The target is the inhibitor of cysteine peptidase from Pseudomonadota.

Target sequence: MSDRVVTRNDQGRTITVQTGDAIVLRIEENLSTGYNWDIAAESGPVLALQHSEHVAATGGLMGCSGMRLLHFVAQAPGSQPIRLQLRRPWDPPNQAIDQFSVTVVVN

Starting binder sequence: SNYFIKYYKKNPKALISKFKEYKEMIKALLKEGVDLETLEAFRKFLEEIGKELKFSKKLRKEYREVMKLLRKAIRKAKSQ

Folding the sequences together gives this model.
């Protein structure tokens, strides 16, 4: 069992992992703007989001970018996308200012 | 469509992480001088979430903490 790190450089790619593998998606956001990365797809049977966290920038300056870490596990063989949108929680769904996707294939 | 409700209805444990994040977001917004309109929009969104989803005991605790922090922020913004 190993961690697979997914970043912005993987945008639009297909990622292949084995059942039981952990996937850590790492992507920049700035909470002081209200914009945060969140799920933009229905739940599926192949991947389970275990938890999500925000890691603040070193140095402690408020208003600086930090990192969104999304922790998935590949729980079943198959294919499932990870789709995210950068939105403020209170905005209507069509107000996303950025998006990210990868396709995960689990053997 | 509204993926938040659809997703977190099937993944309620992940919503705990989301509510903890919202507490940090409110703190960050306050330090940047967020306006009342933004705070009220955030409250309206969270109230809608509270109507649409059933919360476990643990998730309800996290939700209440977010709402308490947000209500305090709104009171502060109204006094300025």
């Amino acid at each position: 069992m190993s961690d697979r790190v997914v970043t912005r450089n993987d945008q639009g790619r297909t990622i292949t992992v084995q059942t039981g593998d952990a996937i850590v998606l790492r992507i920049e956001e700035n909470l002081s703007t209200g914009y945060n990365w969140d799920i933009a797809a229905e739940s599926g049977p192949v991947l389970a989001l275990q938890h999500s966290e925000h890691v603040a920038a070193t140095g402690g300056l408020m208003g600086c970018s930090g990192m969104r870490l999304l922790h998935f596990v590949a729980q079943a063989p198959g294919s499932q996308p990870i789709r995210l949108q950068l939105r403020r929680p209170w905005d209507p769904p069509n107000q996303a200012i950025d998006q990210f996707s990868v396709t995960v294939v689990v053997n | 469509s509204n993926y938040f409700i659809k997703y977190y209805k099937k993944n309620p444990k992940a919503l705990i992480s989301k509510f903890k994040e919202y507490k940090e977001m409110i703190k960050a917004l306050l330090k940047e001088g967020v306006d009342l309109e933004t705070l009220e929009a955030f409250r309206k969104f969270l109230e809608e979430i509270g109507k649409e989803l059933k919360f476990s005991k643990k998730l309800r605790k996290e939700y209440r903490e977010v709402m308490k922090l947000l209500r305090k922020a709104i009171r502060k913004a109204k006094s300025q």

Nothing here was measured: all structures and effects on binding are computed predictions.

## Candidate 1

If Leu29Phe + Phe42Met is tested, it should come out behind the reference, the best design so far, which is initially the starting binder. In helix 2, Phe29 keeps leucine's contact with target Trp90 and adds Gly34. In helix 3, Met42 retains target Trp90 but gives up Pro89. The loss of a ring beside that proline may outweigh the gain, though the two effects cannot be separated.

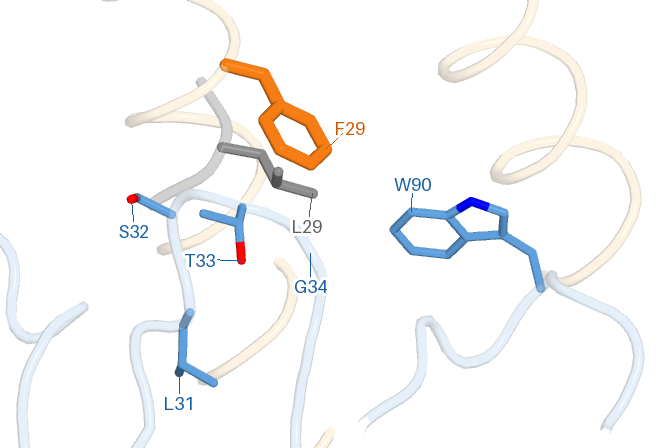
Leu29Phe near target Gly34 and Trp90, with the old side chain gray, the new one orange and target residues blue. Dashes in these pictures mark polar contacts in a single prediction; a bond that most other predictions lack is treated as absent in the text.

## Candidate 2

Met25Ile + Glu32Asn may render the binder less potent than the reference. In helix 2, Met25 spans target Gly34, Asn36, Pro89 and Trp90. The shorter, branched isoleucine picks up Leu31 but loses Asn36 and Pro89, suggesting that reach matters here. Binder Asn32 only grazes target Ser32, against which the glutamate rested.

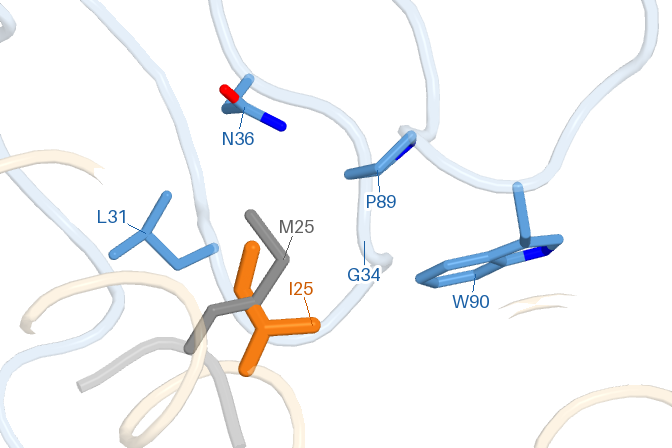
Met25Ile among target Leu31, Gly34, Asn36, Pro89 and Trp90.

## Candidate 3

Carrying Tyr3Met + Phe42Trp, the binder forms a predicted interaction far weaker than that of the reference. In helix 1, Met3 abandons the tyrosine's contacts with target Ala40, Ala41 and Glu42. Binder Trp42 still meets target Pro89 and Trp90, but the binder docks differently, perhaps because of the added bulk or the lost helix 1 contacts.

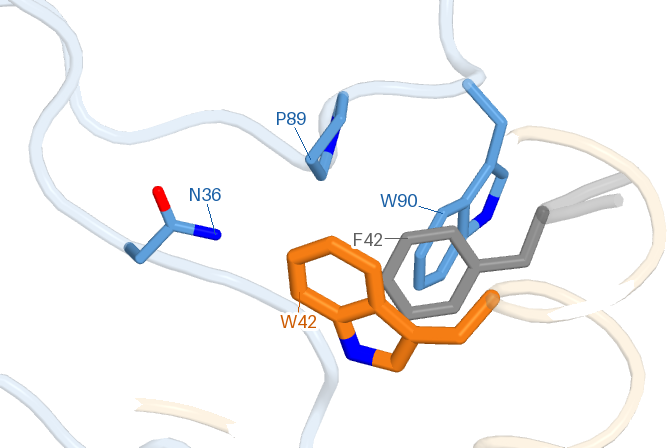
Phe42Trp beside target Pro89 and Trp90.

## Candidate 4

The expected effect of Ala14Leu + Leu29Val on affinity is strongly detrimental. In helix 2, Leu14 adds target His51 to the existing Leu49 contact, but nearby binder Asn11 loses its hydrogen bond to target Ser43. Val29 contacts target Ser32 instead of Trp90, probably being too short to reach the indole ring.

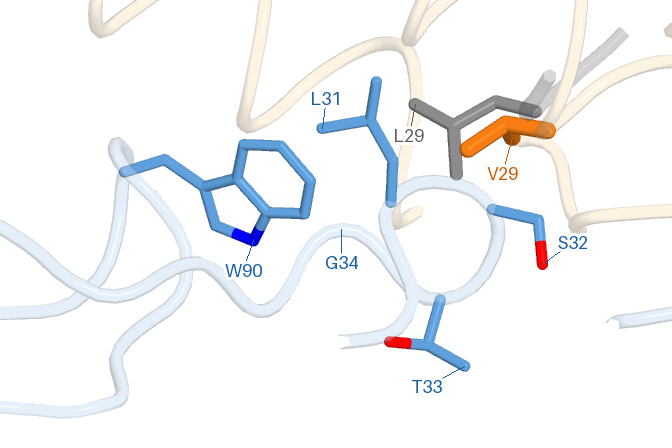
Leu29Val near target Ser32 and Trp90.

## Candidate 5

The binder bearing Glu24Ile + Phe45Tyr is predicted to outperform the reference. In helix 2, Ile24 extends the glutamate's faint contact with target Leu31 to the Met62–Cys64 loop, still only lightly. In helix 3, Tyr45 preserves aromatic packing against target Pro89 and Trp90. Helix 1 trades hydrogen bonds, with binder Tyr8 moving from target Asp38 to Ser52.

Removing a charge beside a nonpolar patch may help, but neither replacement is isolated. Both are carried forward in the new reference.

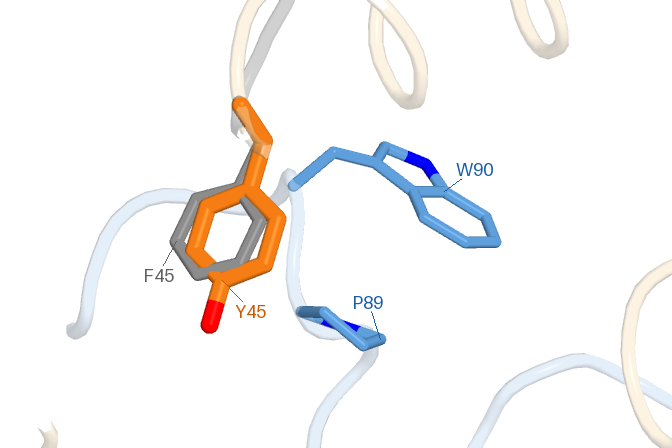
Phe45Tyr against target Pro89 and Trp90.

## Candidate 6

The model suggests that Lys6Arg + Lys13Leu leaves affinity lower than before. Arg6, in helix 1, keeps the salt bridge to target Glu42 and adds packing there. Leu13, in helix 2, loses the lysine's contact with target His51 and finds no stable partner, which may contribute to the decline.

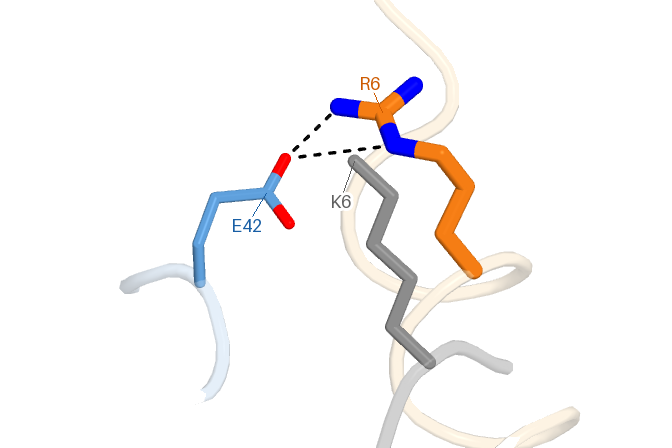
Lys6Arg beside target Glu42.

## Candidate 7

If Ser1Trp + Tyr3Trp is tested, it should fall far behind the reference. The terminal serine only brushes target Pro93, and Trp1 makes no lasting contact. Trp3 adds target Ile39 to the tyrosine's partners, but binder Tyr7 and Tyr8 lose hydrogen bonds to the target. The larger rings may unsettle helix 1.

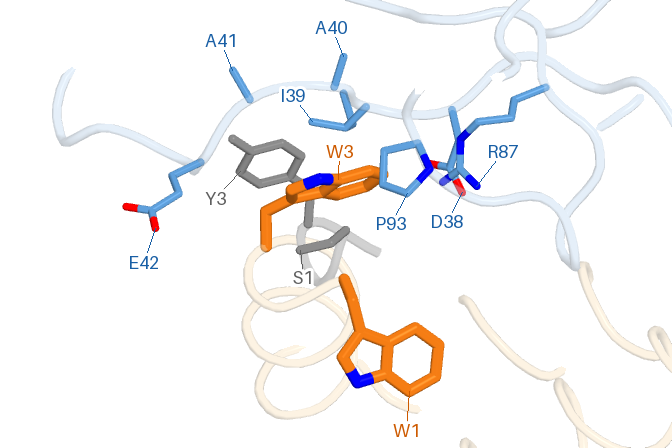
Ser1Trp + Tyr3Trp near target Ile39, Ala40, Ala41, Glu42 and Pro93.

## Candidate 8

Ser1Ala + Glu21Lys may make the binder much less potent than the reference. Ala1 loses only a marginal contact. In helix 2, Glu21 forms a salt bridge with target Arg68 and a hydrogen bond to the His54 backbone. Lysine forfeits both and, although it bonds to target Asn36, brings a positive charge close to Arg68. The binder shifts, plausibly through repulsion.

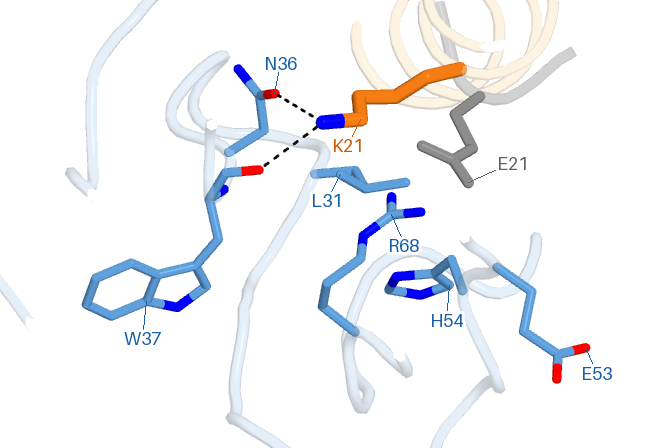
Glu21Lys near target Asn36, His54 and Arg68.

## Candidate 9

With Tyr7Phe + Leu29Phe, the modelled interaction is stronger than that of the reference. Lacking the hydroxyl, Phe7 in helix 1 gives up a hydrogen bond to the target Glu42 backbone and settles along Leu49, Gln50 and His51. Binder Tyr3 moves onto target Ile39 and Leu49. At position 29, leucine by now touches only target Thr33, whereas phenylalanine also reaches Gly34 and Trp90.

Phe29 also appears in the weaker candidate 1, so its value may depend on the accompanying residues. Both replacements enter the new reference.

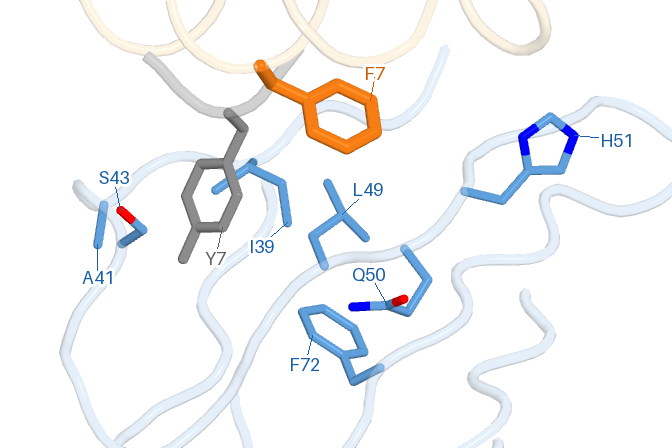
Tyr7Phe near target Ser43, Leu49, Gln50 and His51.

## Candidate 10

The computed effect of Ile24Phe + Tyr45Arg on affinity is severely detrimental. In the reference, Ile24 nestles against target Leu31 and Cys64, while phenylalanine holds neither, perhaps because its rigid ring fits poorly. Arg45 keeps target Trp90 but loses Pro89, and the binder shifts position.

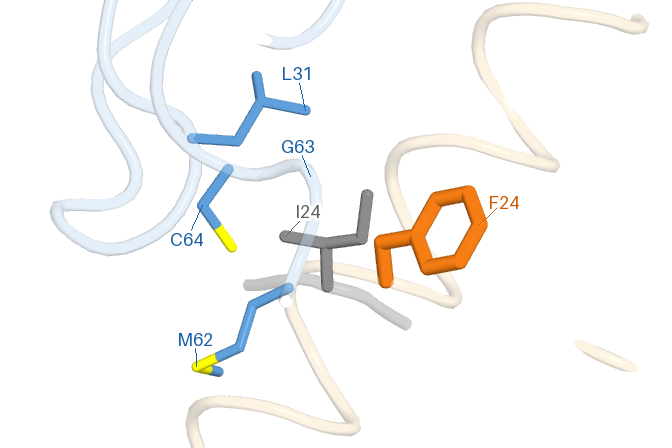
Ile24Phe near target Leu31, Met62 and Cys64.

## Candidate 11

The binder bearing Ala28His + Tyr45Lys is expected to underperform the reference. In helix 2, His28 adds target Met62 and Cys64 to alanine's Ser32 contact. Lys45, like arginine, loses target Pro89, which suggests that a flexible, charged chain covers the proline less well than a ring does.

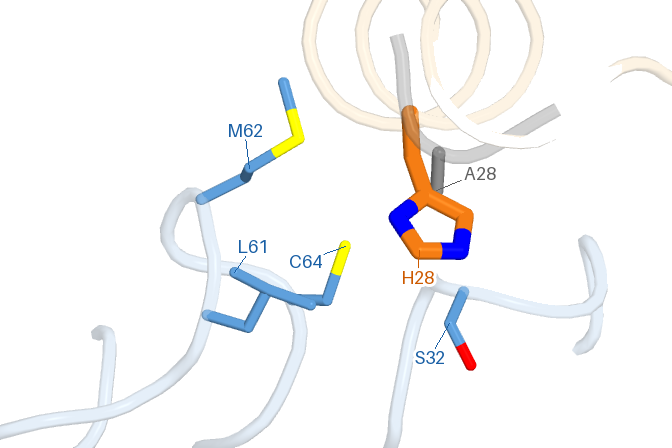
Ala28His beside target Ser32, Met62 and Cys64.

## Candidate 12

According to the model, Ala41Val + Phe42Val lowers affinity. Both helix 3 positions still contact target Trp90, but binder Met25 moves onto that residue and away from Leu31, Asn36 and Pro89. Valine favors helices only weakly, and the pair may reshape the surface that supports Met25.

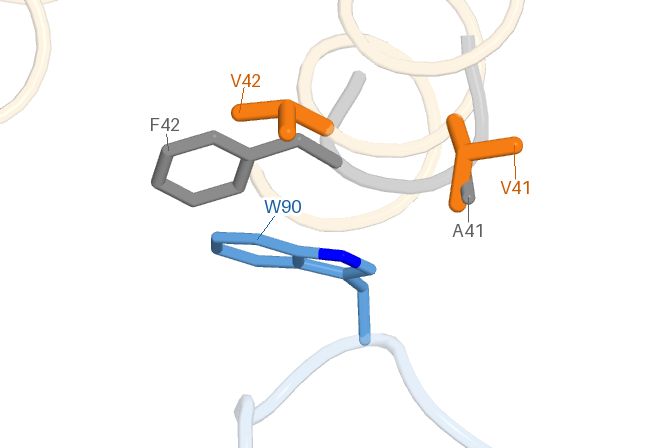
Ala41Val + Phe42Val beside target Trp90.

## Candidate 13

If Tyr3Ile + Asn11Ser is tested, it should come out about level with the reference. Ile3 keeps target Ile39 and exchanges Leu49 for Ala40, Ala41 and Glu42, so a ring appears dispensable here. In the binder's first connecting loop, Ser11 skims target Gln50 just as asparagine does. The reference is unchanged.

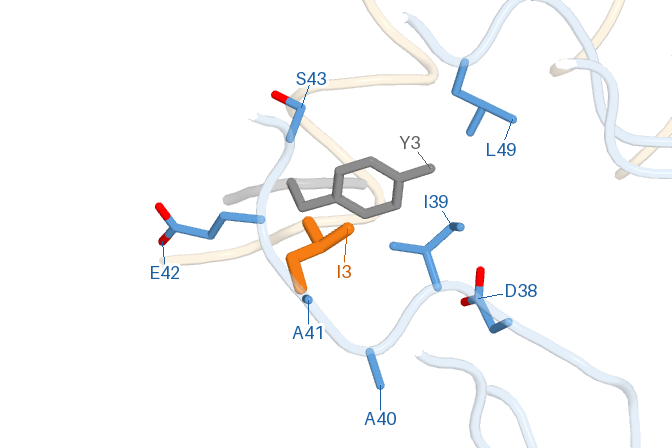
Tyr3Ile near target Ile39, Ala40, Ala41, Glu42 and Leu49.

## Candidate 14

Phe7Tyr + Phe42Leu may leave the binder far less potent than the reference. The restored Tyr7 keeps target Leu49 but loses Gln50 and His51. Leu42 still touches target Trp90, yet binder Lys18 and Met25 both lose hold of target Asn36. As with valine, a smaller residue at position 42 may give helix 2 less support.

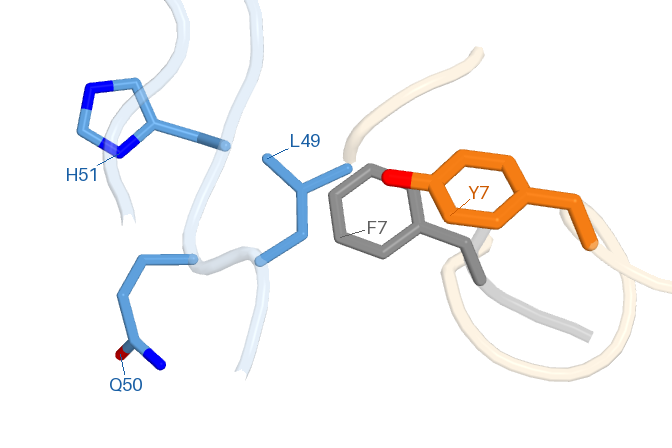
Phe7Tyr near target Leu49, Gln50 and His51.

## Candidate 15

Carrying Phe7Tyr + Ala14Ile, the binder forms a predicted interaction that roughly matches that of the reference. Tyr7 turns toward target Ile39 and hydrogen-bonds to the Ser43 backbone. Ile14 rests on target Leu49 and His51, where alanine makes little contact, possibly making up for the departure of the ring from His51. Tyr7 thus seems tolerable in some settings, but neither replacement is kept.

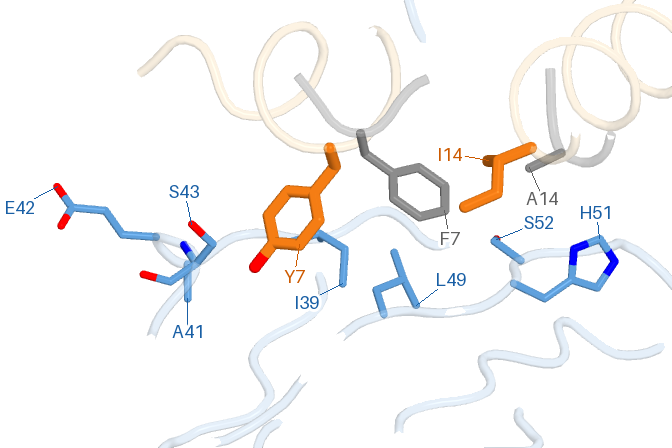
Phe7Tyr + Ala14Ile near target Ile39, Ser43, Leu49 and His51.

## Candidate 16

The predicted effect of Glu21Asn + Met25Ile on affinity is strongly detrimental. Shorter and neutral, Asn21 keeps target Leu31 but loses the Arg68 salt bridge and the His54 backbone bond. Ile25 again misses target Asn36 and Pro89. Both losses probably loosen the middle of helix 2.

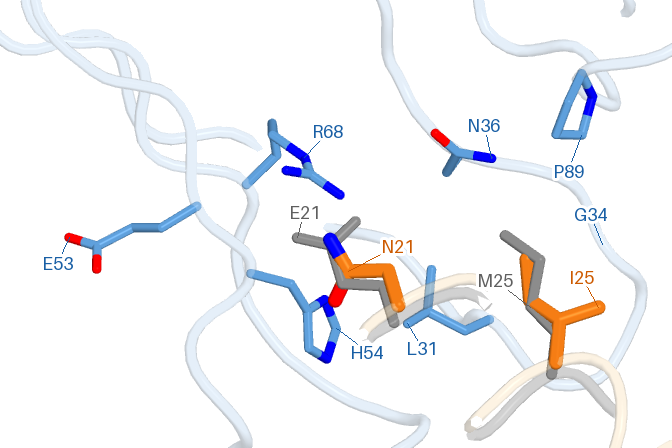
Glu21Asn + Met25Ile near target Leu31, Asn36, His54, Arg68 and Pro89.

## Candidate 17

In the model, the binder bearing Lys13Asn + Met25Asn performs far worse than the reference. Asn13, like leucine earlier, loses target His51. Asn25 hydrogen-bonds to the backbone of target Leu31 and Ser32, but these bonds seem a poor exchange for methionine's broad packing from Leu31 to Pro89.

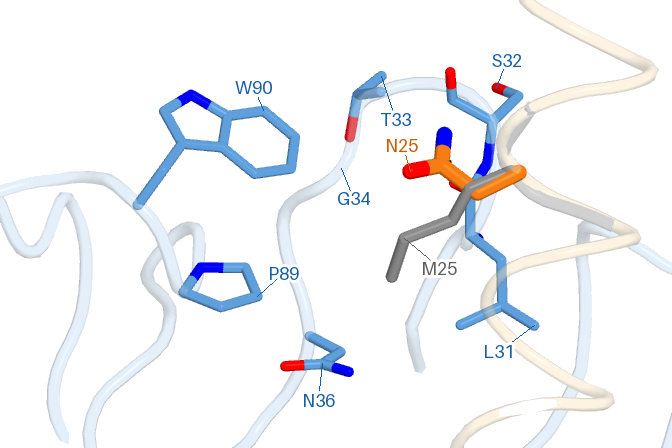
Met25Asn among target Leu31, Ser32, Gly34, Asn36 and Pro89.

## Candidate 18

The model suggests that Glu21Gly + Lys27Met leaves affinity much lower than before. Position 27, in helix 2, only grazes target Met62 with either side chain. Gly21 loses the bonds to target Arg68 and His54 and may also destabilize the helix, making it the likelier cause.

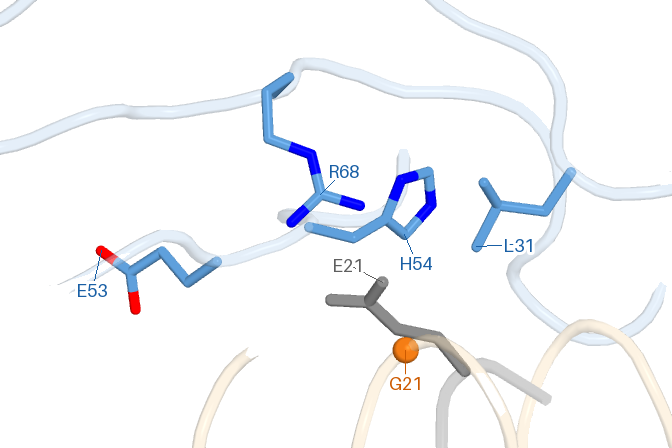
Glu21Gly near target Leu31, His54 and Arg68.

## The final design and what the target favors

The best design overall is candidate 9, which carries Tyr7Phe + Glu24Ile + Leu29Phe + Phe45Tyr. It is predicted to bind better than the starting binder, with a confidently modelled interface.

Final binder sequence: SNYFIKFYKKNPKALISKFKEYKIMIKAFLKEGVDLETLEAFRKYLEEIGKELKFSKKLRKEYREVMKLLRKAIRKAKSQ

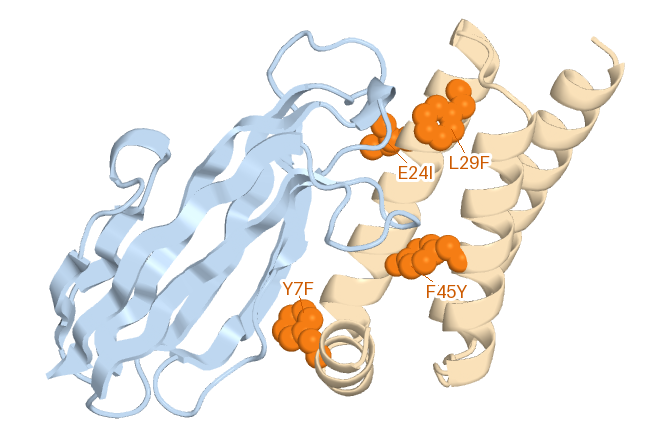
The final complex, with the target pale blue, the binder pale orange and side chains that differ from the start as orange spheres.

Because replacements come in pairs, preferences at single positions are inferences. In helix 2, the predictions favor glutamate at position 21, pairing with target Arg68 and the His54 backbone, and a long, flexible methionine at 25, spanning target Leu31, Gly34, Asn36 and Pro89. Every candidate that alters either position fares worse. Isoleucine at 24 suits target Leu31 and Cys64, and lysine at 13 maintains contact with target His51.

Around target Pro89 and Trp90, the predictions favor an aromatic cluster of binder Phe29, Phe42 and Tyr45. In helix 1, they favor hydrophobic cover for target Ile39 and Leu49, with tyrosine or isoleucine at 3 and phenylalanine at 7, or tyrosine at 7 alongside Ile14.

The predictions argue against a positive or neutral residue at 21, shorter side chains at 25, positive charges at 45, replacing Phe42, and added bulk at the start of helix 1. They also show that a new contact or hydrogen bond is no assurance of improvement when established contacts are lost with it.